# Recognition of a Helical Face on Muconolactone D-Isomerase: A Minibinder Case Study

The surface covered by the binder is a mostly helical face of the target, with small and greasy side chains at its centre and charged ones around the rim. The target is muconolactone D-isomerase from Pseudonocardiaceae, an enzyme of bacterial aromatic-compound breakdown. The binder is a 93-residue helical minibinder.

Target sequence: MNYLVTGTPTGRLLDLPADDRDALMAREREVATALISGGVIVWMWRLPDTDTSVTVWDAESTEALTAHLESLPVFPYTDVEVTELAAHPAFPAPLHAAPRG

Starting binder sequence: MDFDELEIEAIKAIKKGEKEKLKEILKEILKLKDDEENAKRIGSLAAVLLDAIGAPKEDIKKVHNYSAKKGIKEAYNEEYLKEFLEIIEKYLN

The predicted pose of the binder on its target:
Amino acid sequence: MNYLVTGTPTGRLLDLPADDRDALMAREREVATALISGGVIVWMWRLPDTDTSVTVWDAESTEALTAHLESLPVFPYTDVEVTELAAHPAFPAPLHAAPRG
Amino acid sequence: MDFDELEIEAIKAIKKGEKEKLKEILKEILKLKDDEENAKRIGSLAAVLLDAIGAPKEDIKKVHNYSAKKGIKEAYNEEYLKEFLEIIEKYLN
Repeated sequence: MNYLVTGTPTGRLLDLPADDRDALMAREREVATALISGGVIVWMWRLPDTDTSVTVWDAESTEALTAHLESLPVFPYTDVEVTELAAHPAFPAPLHAAPRG
Repeated sequence: MDFDELEIEAIKAIKKGEKEKLKEILKEILKLKDDEENAKRIGSLAAVLLDAIGAPKEDIKKVHNYSAKKGIKEAYNEEYLKEFLEIIEKYLN
């Protein structure tokens, strides 16, 4: 199933000593990269001019998604909103729209 | 070596591109397979190591699934551990 996740860093992240925050963000980058490589994170964007992330995840359940989110080093410092997504009736698109192969 | 030390060593090895060191760290992670306190983090770090080694998407995804299931007590079973170990073994040599 797919999930839309919005993550906004809290002030607690900025309150970390700089060395601790840098180490946290280095770990975050590697964990997020591996989730992308494994297809658990499908898409990742940032809202313009903010630190808010918008991501699409592929997880077996809401419980599995929560476990993945909790594996992110920044999770304790992030306000997270989750919205379950369903297939849209227009997707797959009508066959007459398919390009010729 | 405890989990926190292995995580630090993994991040260092990734930054330096030391692929043989990544495999050594992966072997050390297997010694912690029964550590219930760090169980979910162990799976997550294993996925990070596989990604850095260049493992295919399917193997990385299965290790992430192991990590998630280990964190959900009601959903966890020994088949996930068996699958995790079979995958990791492919990268130890």

On the target, Arg27, Glu30, Val31, Ala34 and Leu35 lie along one helix, which runs on to Ser37 and Gly38. Glu63, Ala64, Ala67, His68 and Ser71 form a second helical patch, while Asp58 and Glu60 add negative charge nearby. In the starting binder, helix 1 sat over Arg27 and Glu30, helix 3 over Val31 and Ala34, and helix 4 along Ser37, Gly38 and Leu35.

Structures and outcomes alike were computed, not measured: the effect of each sequence change was inferred from how a structure prediction model scored the interface. Each variant was compared with the parent, the best design up to that point.

## I14R, A47L and K61Y

Predicted affinity for I14R, A47L and K61Y combined: a large decline from the parent, which was kept. In the parent, binder Ile14 (helix 1) rested against target Glu30, Ala47 (helix 3) lay at the edge of Ala34, and Lys61 (helix 4) covered Gly38 and paired with Asp58. The model found no reliable placement for the variant, so its new contacts cannot be read. K61Y removed a positive charge facing Asp58, which may have contributed, but the three mutations were not separated.

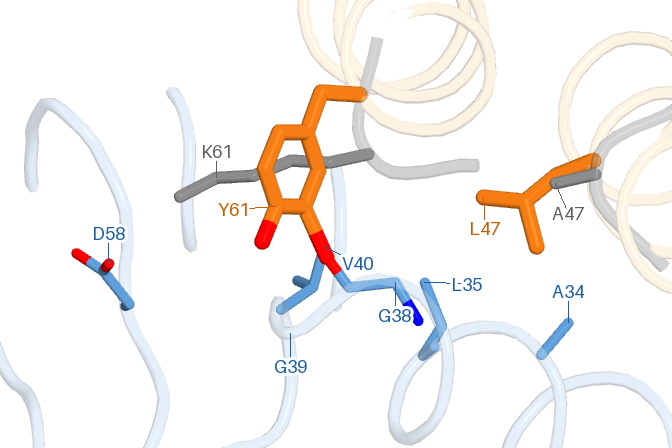
Close-up of K61Y and A47L near target residues Ala34, Gly38 and Asp58, with the old side chains gray, the new ones orange and the target blue. Here and below, any dashes link polar atoms that lie close in one sampled model; the text follows the consensus of the predictions, so the two can differ.

## E7A and S44D

Together, E7A and S44D were predicted to weaken binding to the target greatly, and the parent stood. Binder Glu7 (helix 1) had lain against target Arg27 and formed a salt bridge with it; Ser44 (helix 3) only grazed Val31 and Ser71. No trustworthy complex was predicted for the variant. Alanine cannot pair with arginine, and aspartate brings charge close to a nonpolar valine, so either mutation could plausibly have done harm.

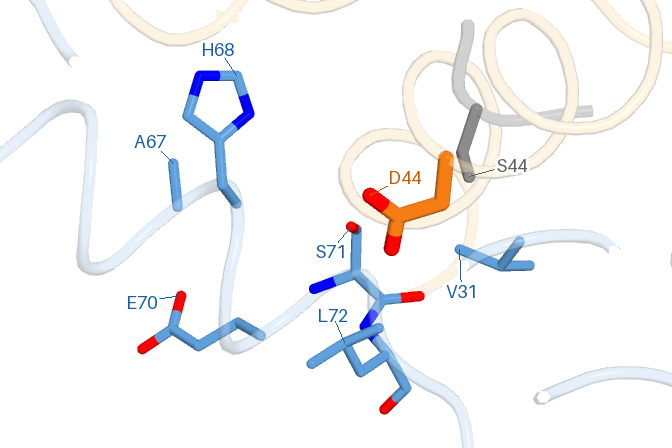
Close-up of S44D, laid onto the earlier design's pose, near target residues Val31, His68 and Ser71.

## I60N

The predicted effect of I60N on binding was strongly negative, leaving the parent in place. Binder Ile60, on helix 4, had covered target Ser37 and Gly38 with a nonpolar side chain. With asparagine there, the model no longer placed the binder with confidence. As this was a single mutation, the loss belongs to it: a polar amide was probably a poor substitute for a greasy side chain at a buried contact.

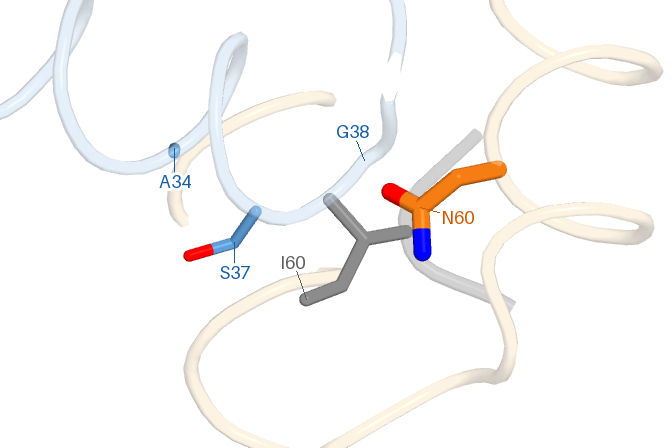
Close-up of I60N beside target residues Ala34, Ser37 and Gly38.

## E7A

Predicted affinity for E7A alone: a large decline from the parent, which was retained. The mutation took away binder Glu7's contact and salt bridge with target Arg27, and again no dependable pose emerged. E7A was therefore enough by itself to cause a large predicted loss, whatever S44D had added in the earlier pair. Loss of the opposite charge facing Arg27 is the likely reason.

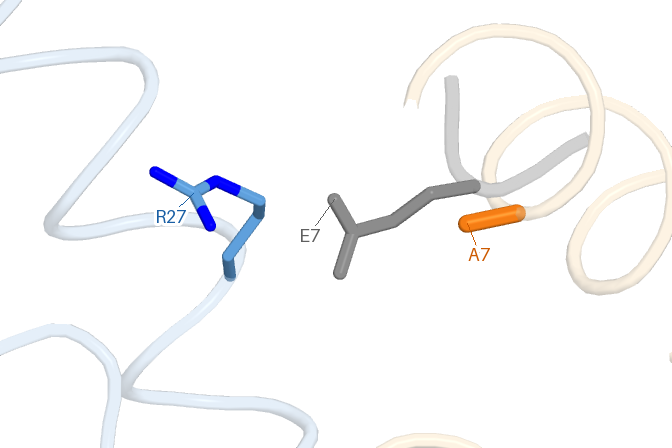
Close-up of E7A, laid onto the earlier design's pose, at target residue Arg27.

## H64W

H64W was predicted to weaken binding to the target, a plain rather than a large loss, and the parent was kept. Binder His64, on helix 4, had hydrogen-bonded to the backbone of target Ala34 and Leu35 while lying against both residues and Val40. Tryptophan instead reached Val31, Leu35, His68 and Ser71, with a hydrogen bond to His68. Elsewhere, the salt bridge from binder Lys61 to Asp58 disappeared, and binder Glu74 came near Glu63, a like charge. The bulkier ring gained contacts, but probably at the cost of disturbing its surroundings.

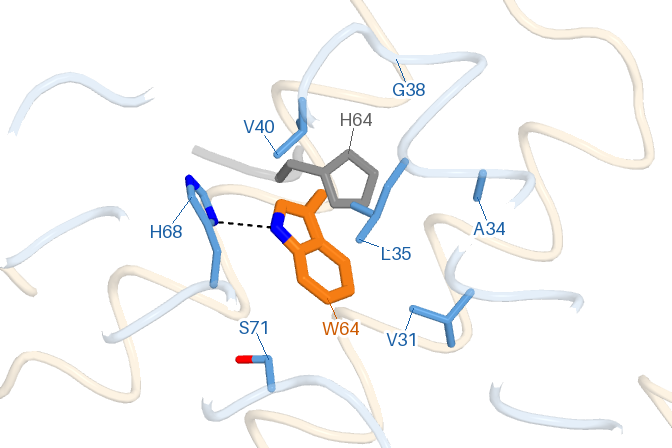
Close-up of H64W among target residues Ala34, Leu35, Val40 and His68.

## K15R, K61R and A68Y

The predicted effect of K15R, K61R and A68Y together was strongly negative, and none was carried forward. Binder Lys15 (helix 1) had only skimmed target Ala26, Lys61 (helix 4) had covered Gly38 and paired with Asp58, and Ala68 (helix 4) had lain lightly by Ala64, Ala67 and His68. The variant had no confidently predicted pose. The two arginines preserved positive charge, so the much larger tyrosine is a reasonable suspect, though an unproven one.

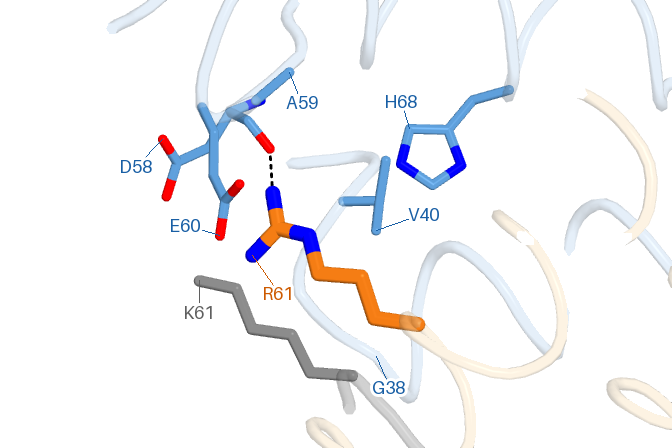
Close-up of K61R near target residues Gly38, Val40 and Asp58.

## K40Q

Predicted affinity for K40Q: a plain improvement over the parent, so the variant became the new parent. Binder Lys40, on helix 3, had formed a salt bridge with target Glu70. Glutamine gave that up, and its side chain hydrogen-bonded to the backbone of Ala67 instead. An uncharged, polar side chain may suit this spot better than a charged one.

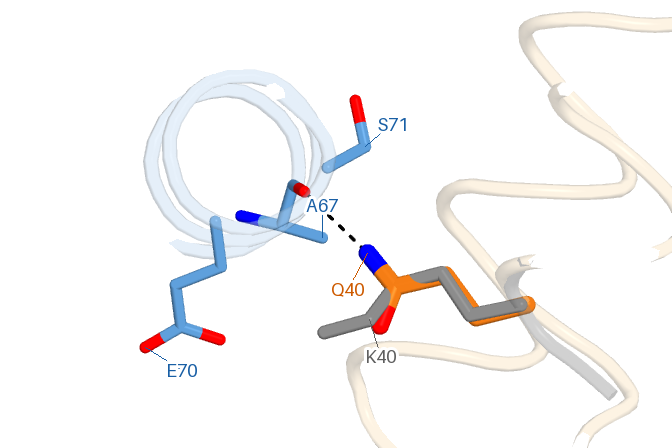
Close-up of K40Q beside target residues Ala67, Glu70 and Ser71.

## I11Y and K70R

I11Y and K70R together were predicted to strengthen binding to the target, and both were carried forward. Binder residue 11, on helix 1, touched target Arg27 and Glu30 both before and after; residue 70, on helix 4, had no steady contact in either design. Tyrosine offers a broader aromatic surface to the same neighbors, which may have helped, but K70R was not tested apart from it. The gain came even though binder Glu7 lost its contact and salt bridge with Arg27, and Lys61 its salt bridge with Asp58.

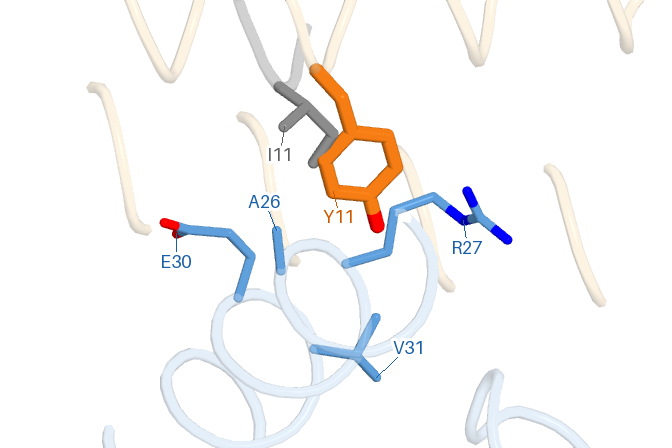
Close-up of I11Y near target residues Arg27, Glu30 and Val31.

## H64L and I72L

The predicted effect of H64L and I72L on binding was neutral, so the parent was unchanged. At position 64 on helix 4, leucine kept contact with target Leu35 and Val40 but lost histidine's hydrogen bonds to the backbone of Ala34 and Leu35. In the loop after helix 4, binder residue 72 still met Glu63 but exchanged Ala64 for Ala67. Retained nonpolar contact may have made up for the lost hydrogen bonds, although the pair cannot show each mutation's share.

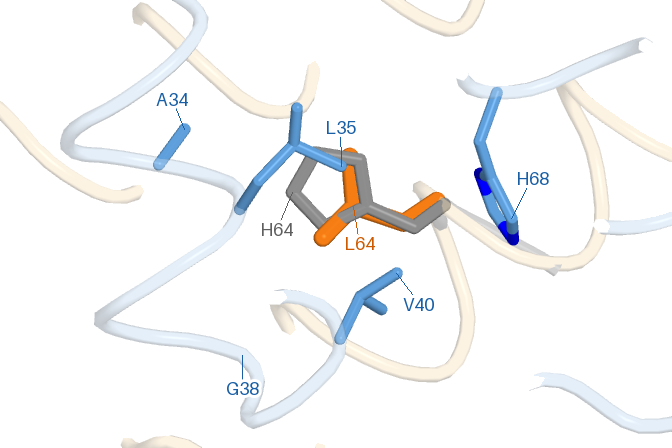
Close-up of H64L near target residues Ala34, Leu35 and Val40.

## Q40G

Predicted affinity for Q40G: a large decline from the parent, which remained in use. Binder Gln40, on helix 3, had hydrogen-bonded through its side chain to the backbone of target Ala67. Glycine has no side chain with which to do so, and it kept only a marginal contact with Ser71. The missing hydrogen bond is the simplest explanation.

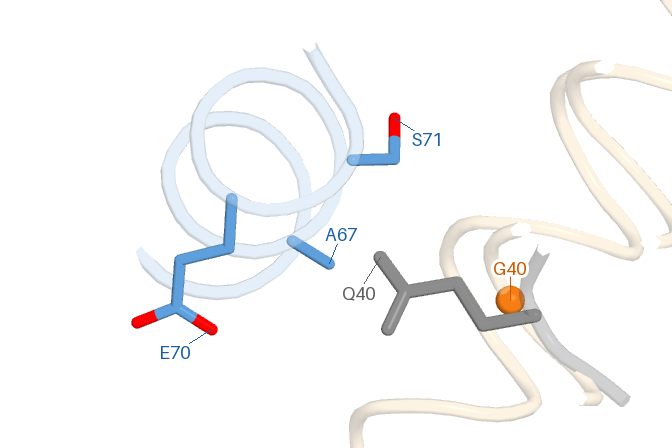
Close-up of Q40G by target residues Ala67, Glu70 and Ser71.

## H64L and Y80D

H64L and Y80D together were predicted to weaken binding to the target greatly, and the parent was kept. The binder was placed differently on the target: residue 64 left Ala34, Leu35 and Val40, and its leucine met Pro76 instead. Binder residue 80, on helix 5, had no steady target contact before or after. The contacts record the shift but do not explain what caused it.

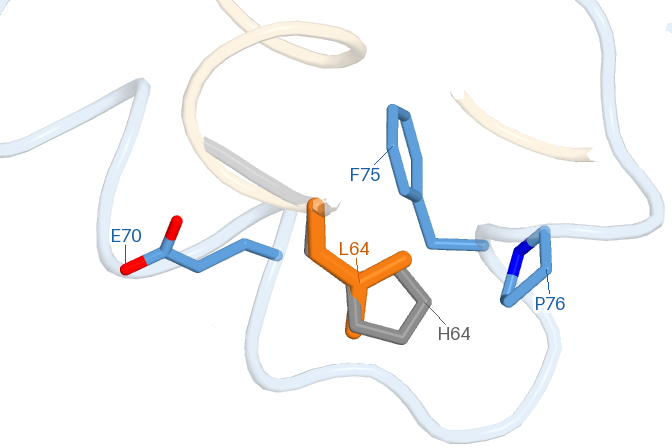
Close-up of H64L near target residues Glu70, Phe75 and Pro76, with the old binder laid onto the new pose.

## Y80D

The predicted effect of Y80D alone was neutral, and the parent stayed. Neither tyrosine nor aspartate at this helix 5 position touched the target steadily, in keeping with a site outside the interface. Elsewhere, binder Lys61 regained its salt bridge with target Asp58 and Ala68 met Ala64, while Lys69 lost its salt bridge with Glu60. Y80D by itself therefore does not account for the large loss seen when it was paired with H64L.

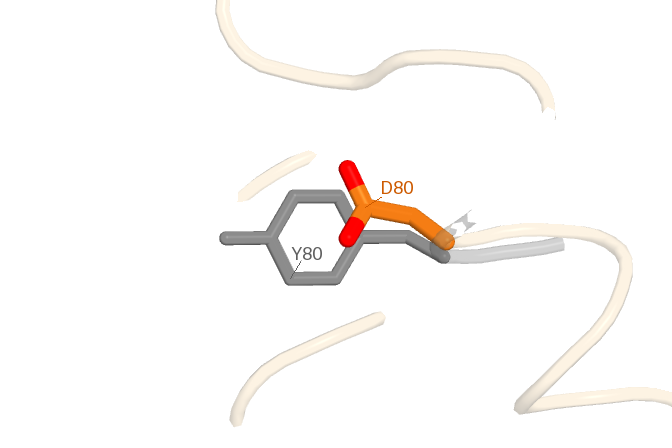
Close-up of Y80D on helix 5, where no target residue lies near enough to be drawn.

## S44V, D51S and I60L

Predicted affinity for S44V, D51S and I60L combined: a plain improvement over the parent, and all three were carried forward. On helix 3, Val44 settled against target Val31, which Ser44 had only grazed, while Ser51 kept contact with Ala34 but lost aspartate's hydrogen bond to Ser37. On helix 4, Leu60 covered Ser37 and Gly38 as isoleucine had. Binder Lys61 again paired with Asp58, and Ala68 met Ala64. The new nonpolar contact at Val31 is a plausible source of the gain, but the mutations were not separated.

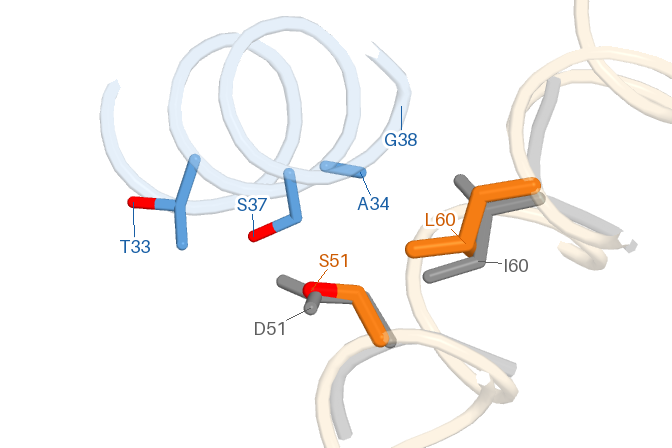
Close-up of I60L and D51S near target residues Ala34, Ser37 and Gly38.

## Y11R and K57R

Y11R and K57R together were predicted to weaken binding to the target greatly, so the parent was retained. On helix 1, Arg11 still touched target Arg27 but lost tyrosine's contact with Glu30. On helix 4, Arg57 kept lysine's contact with Gly38 and added Gly39. Placing a positive charge beside Arg27 probably caused repulsion, though K57R may have contributed too.

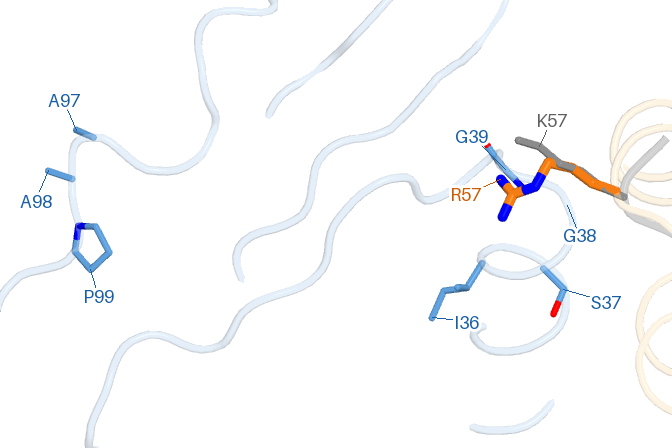
Close-up of K57R near target residues Gly38, Gly39 and Pro99.

## Y11F, K61A and A68V

The predicted effect of Y11F, K61A and A68V together was strongly negative, and the parent stood. Binder Tyr11 (helix 1) had covered target Arg27 and Glu30; on helix 4, Lys61 had touched Val40 and paired with Asp58, and Ala68 had fitted against Ala64 and His68. The model offered no firm pose for the variant. K61A removed the charge facing Asp58, a possible cause, but the loss cannot be assigned to any one mutation.

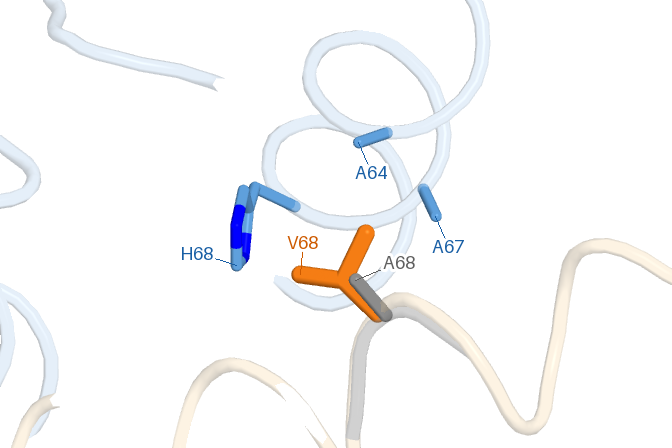
Close-up of A68V, laid onto the earlier design's pose, by target residues Ala64, Ala67 and His68.

## N65S and A68M

Predicted affinity for N65S and A68M together: a large decline from the parent, which was kept. Both positions are on helix 4. Binder Asn65 had made only fringe contact with target Glu60, whereas Ala68 had sat directly against Ala64 and His68. No convincing placement was predicted. Methionine's extra length may have been hard to fit there, but N65S was not tested alone.

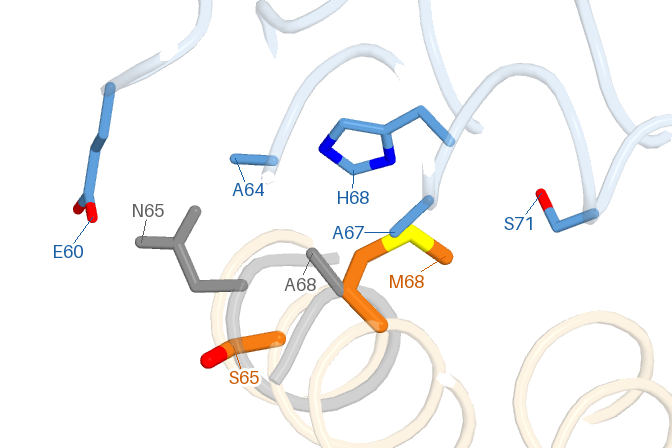
Close-up of A68M and N65S near target residues Glu60, Ala64 and His68.

## I72A

I72A was predicted to leave binding to the target unchanged, and the parent was retained. Binder Ile72, in the loop after helix 4, had rested on target Glu63 and Ala64; alanine made only slight contact with Glu63 and Ala67. Much of the side chain could thus be removed without a predicted penalty, which suggests that this edge contributes little.

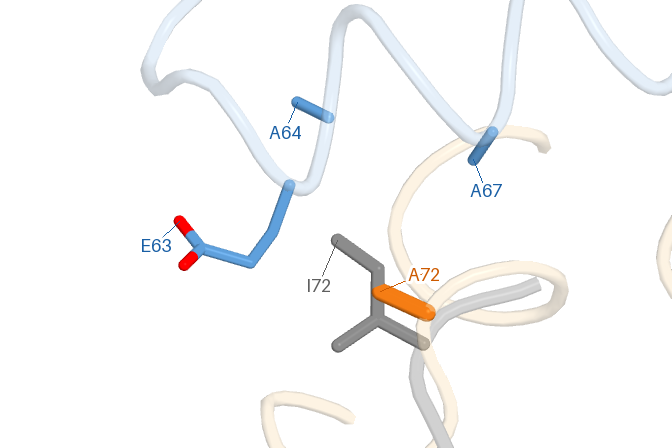
Close-up of I72A beside target residues Glu63, Ala64 and Ala67.

## V48I

The predicted effect of V48I on binding was negative, a plain loss, and valine was kept. On helix 3, isoleucine touched the same target residues as valine, Glu30 and Val31, but binder Ile14 lost its contact with Glu30. The slightly larger side chain may have crowded a close-fitting spot.

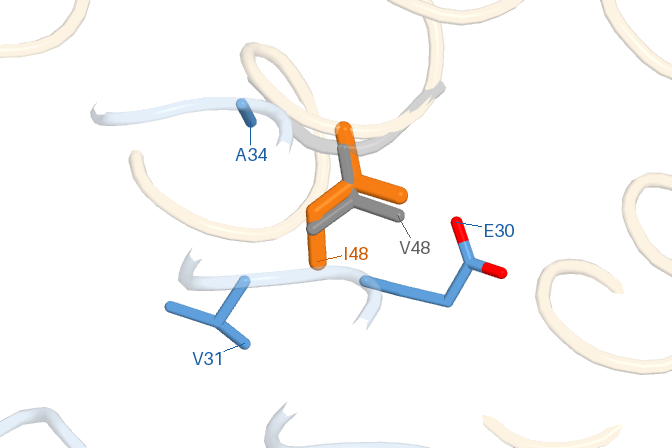
Close-up of V48I near target residues Glu30, Val31 and Ala34.

## N65E and A68L

Predicted affinity for N65E and A68L together: a large decline from the parent, which was unchanged. On helix 4, Leu68 touched target Ala64, Ala67 and His68, one residue more than alanine had, while Glu65 had no steady contact. Binder Gln40 lost its hydrogen bond to the backbone of Ala67. The bulkier leucine may have disturbed that neighboring contact, though N65E could also have played a part.

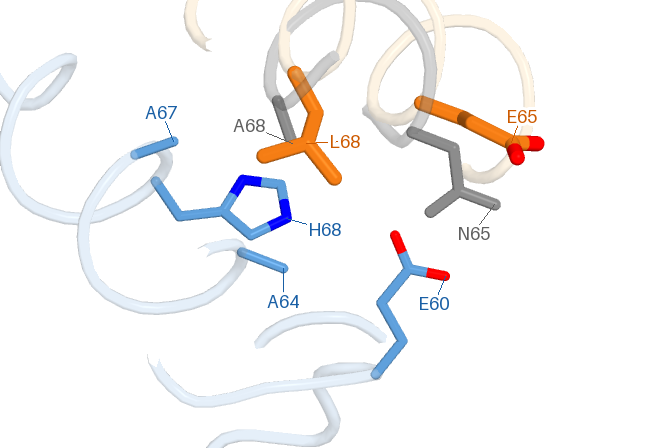
Close-up of A68L and N65E near target residues Glu60, Ala64, Ala67 and His68.

## The best design

The best design was the parent formed by S44V, D51S and I60L on top of K40Q, I11Y and K70R. Its predicted improvement over the starting binder was large, and its interface was modelled with confidence.

Final binder sequence: MDFDELEIEAYKAIKKGEKEKLKEILKEILKLKDDEENAQRIGVLAAVLLSAIGAPKEDLKKVHNYSAKRGIKEAYNEEYLKEFLEIIEKYLN

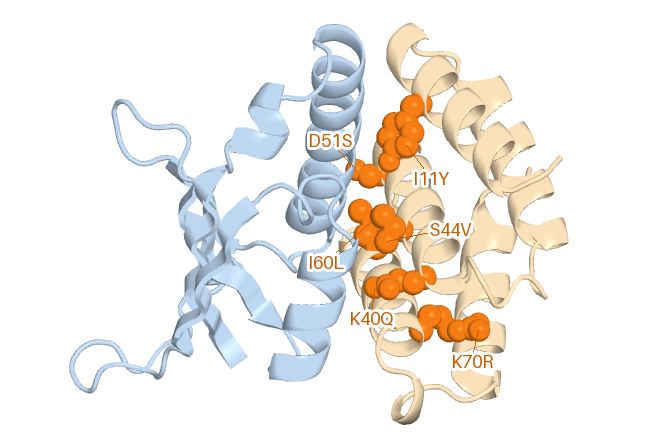
The whole final complex, with the target pale blue, the binder pale orange and the side chains that differ from the start shown as orange spheres.

## What this target wants from a binder

The predictions favor a nonpolar core on helices 3 and 4. Position 60 should be greasy: asparagine alone was very costly, whereas leucine belonged to an improving set. Valine suits position 48, where even isoleucine was worse, and valine at 44 is a reasonable choice against Val31, though its benefit was never isolated.

Polar groups matter at particular points. Position 40 favors glutamine, whose side chain can reach the backbone of Ala67; lysine was predicted to be weaker and glycine much weaker. Histidine at 64 is a sound default: tryptophan was worse, while leucine was neutral in one pair and part of a large loss in another.

Near Arg27, tyrosine at 11 is favored, with some doubt because it arrived alongside K70R; arginine there is best avoided. Glu7 was important in the starting design, yet a later parent improved despite losing its salt bridge, so its value may depend on context. Lysine at 61 can pair with Asp58, but its replacements were tested only in combinations.

Alanine at 68 is the cautious choice: tyrosine, valine, methionine and leucine all appeared in variants with large predicted losses, though never alone. Positions 72 and 80 look more forgiving, since I72A and Y80D were each neutral alone. Overall, the predictions favor close-fitting nonpolar side chains in the centre, well-placed polar ones around it, and no added positive charge beside Arg27.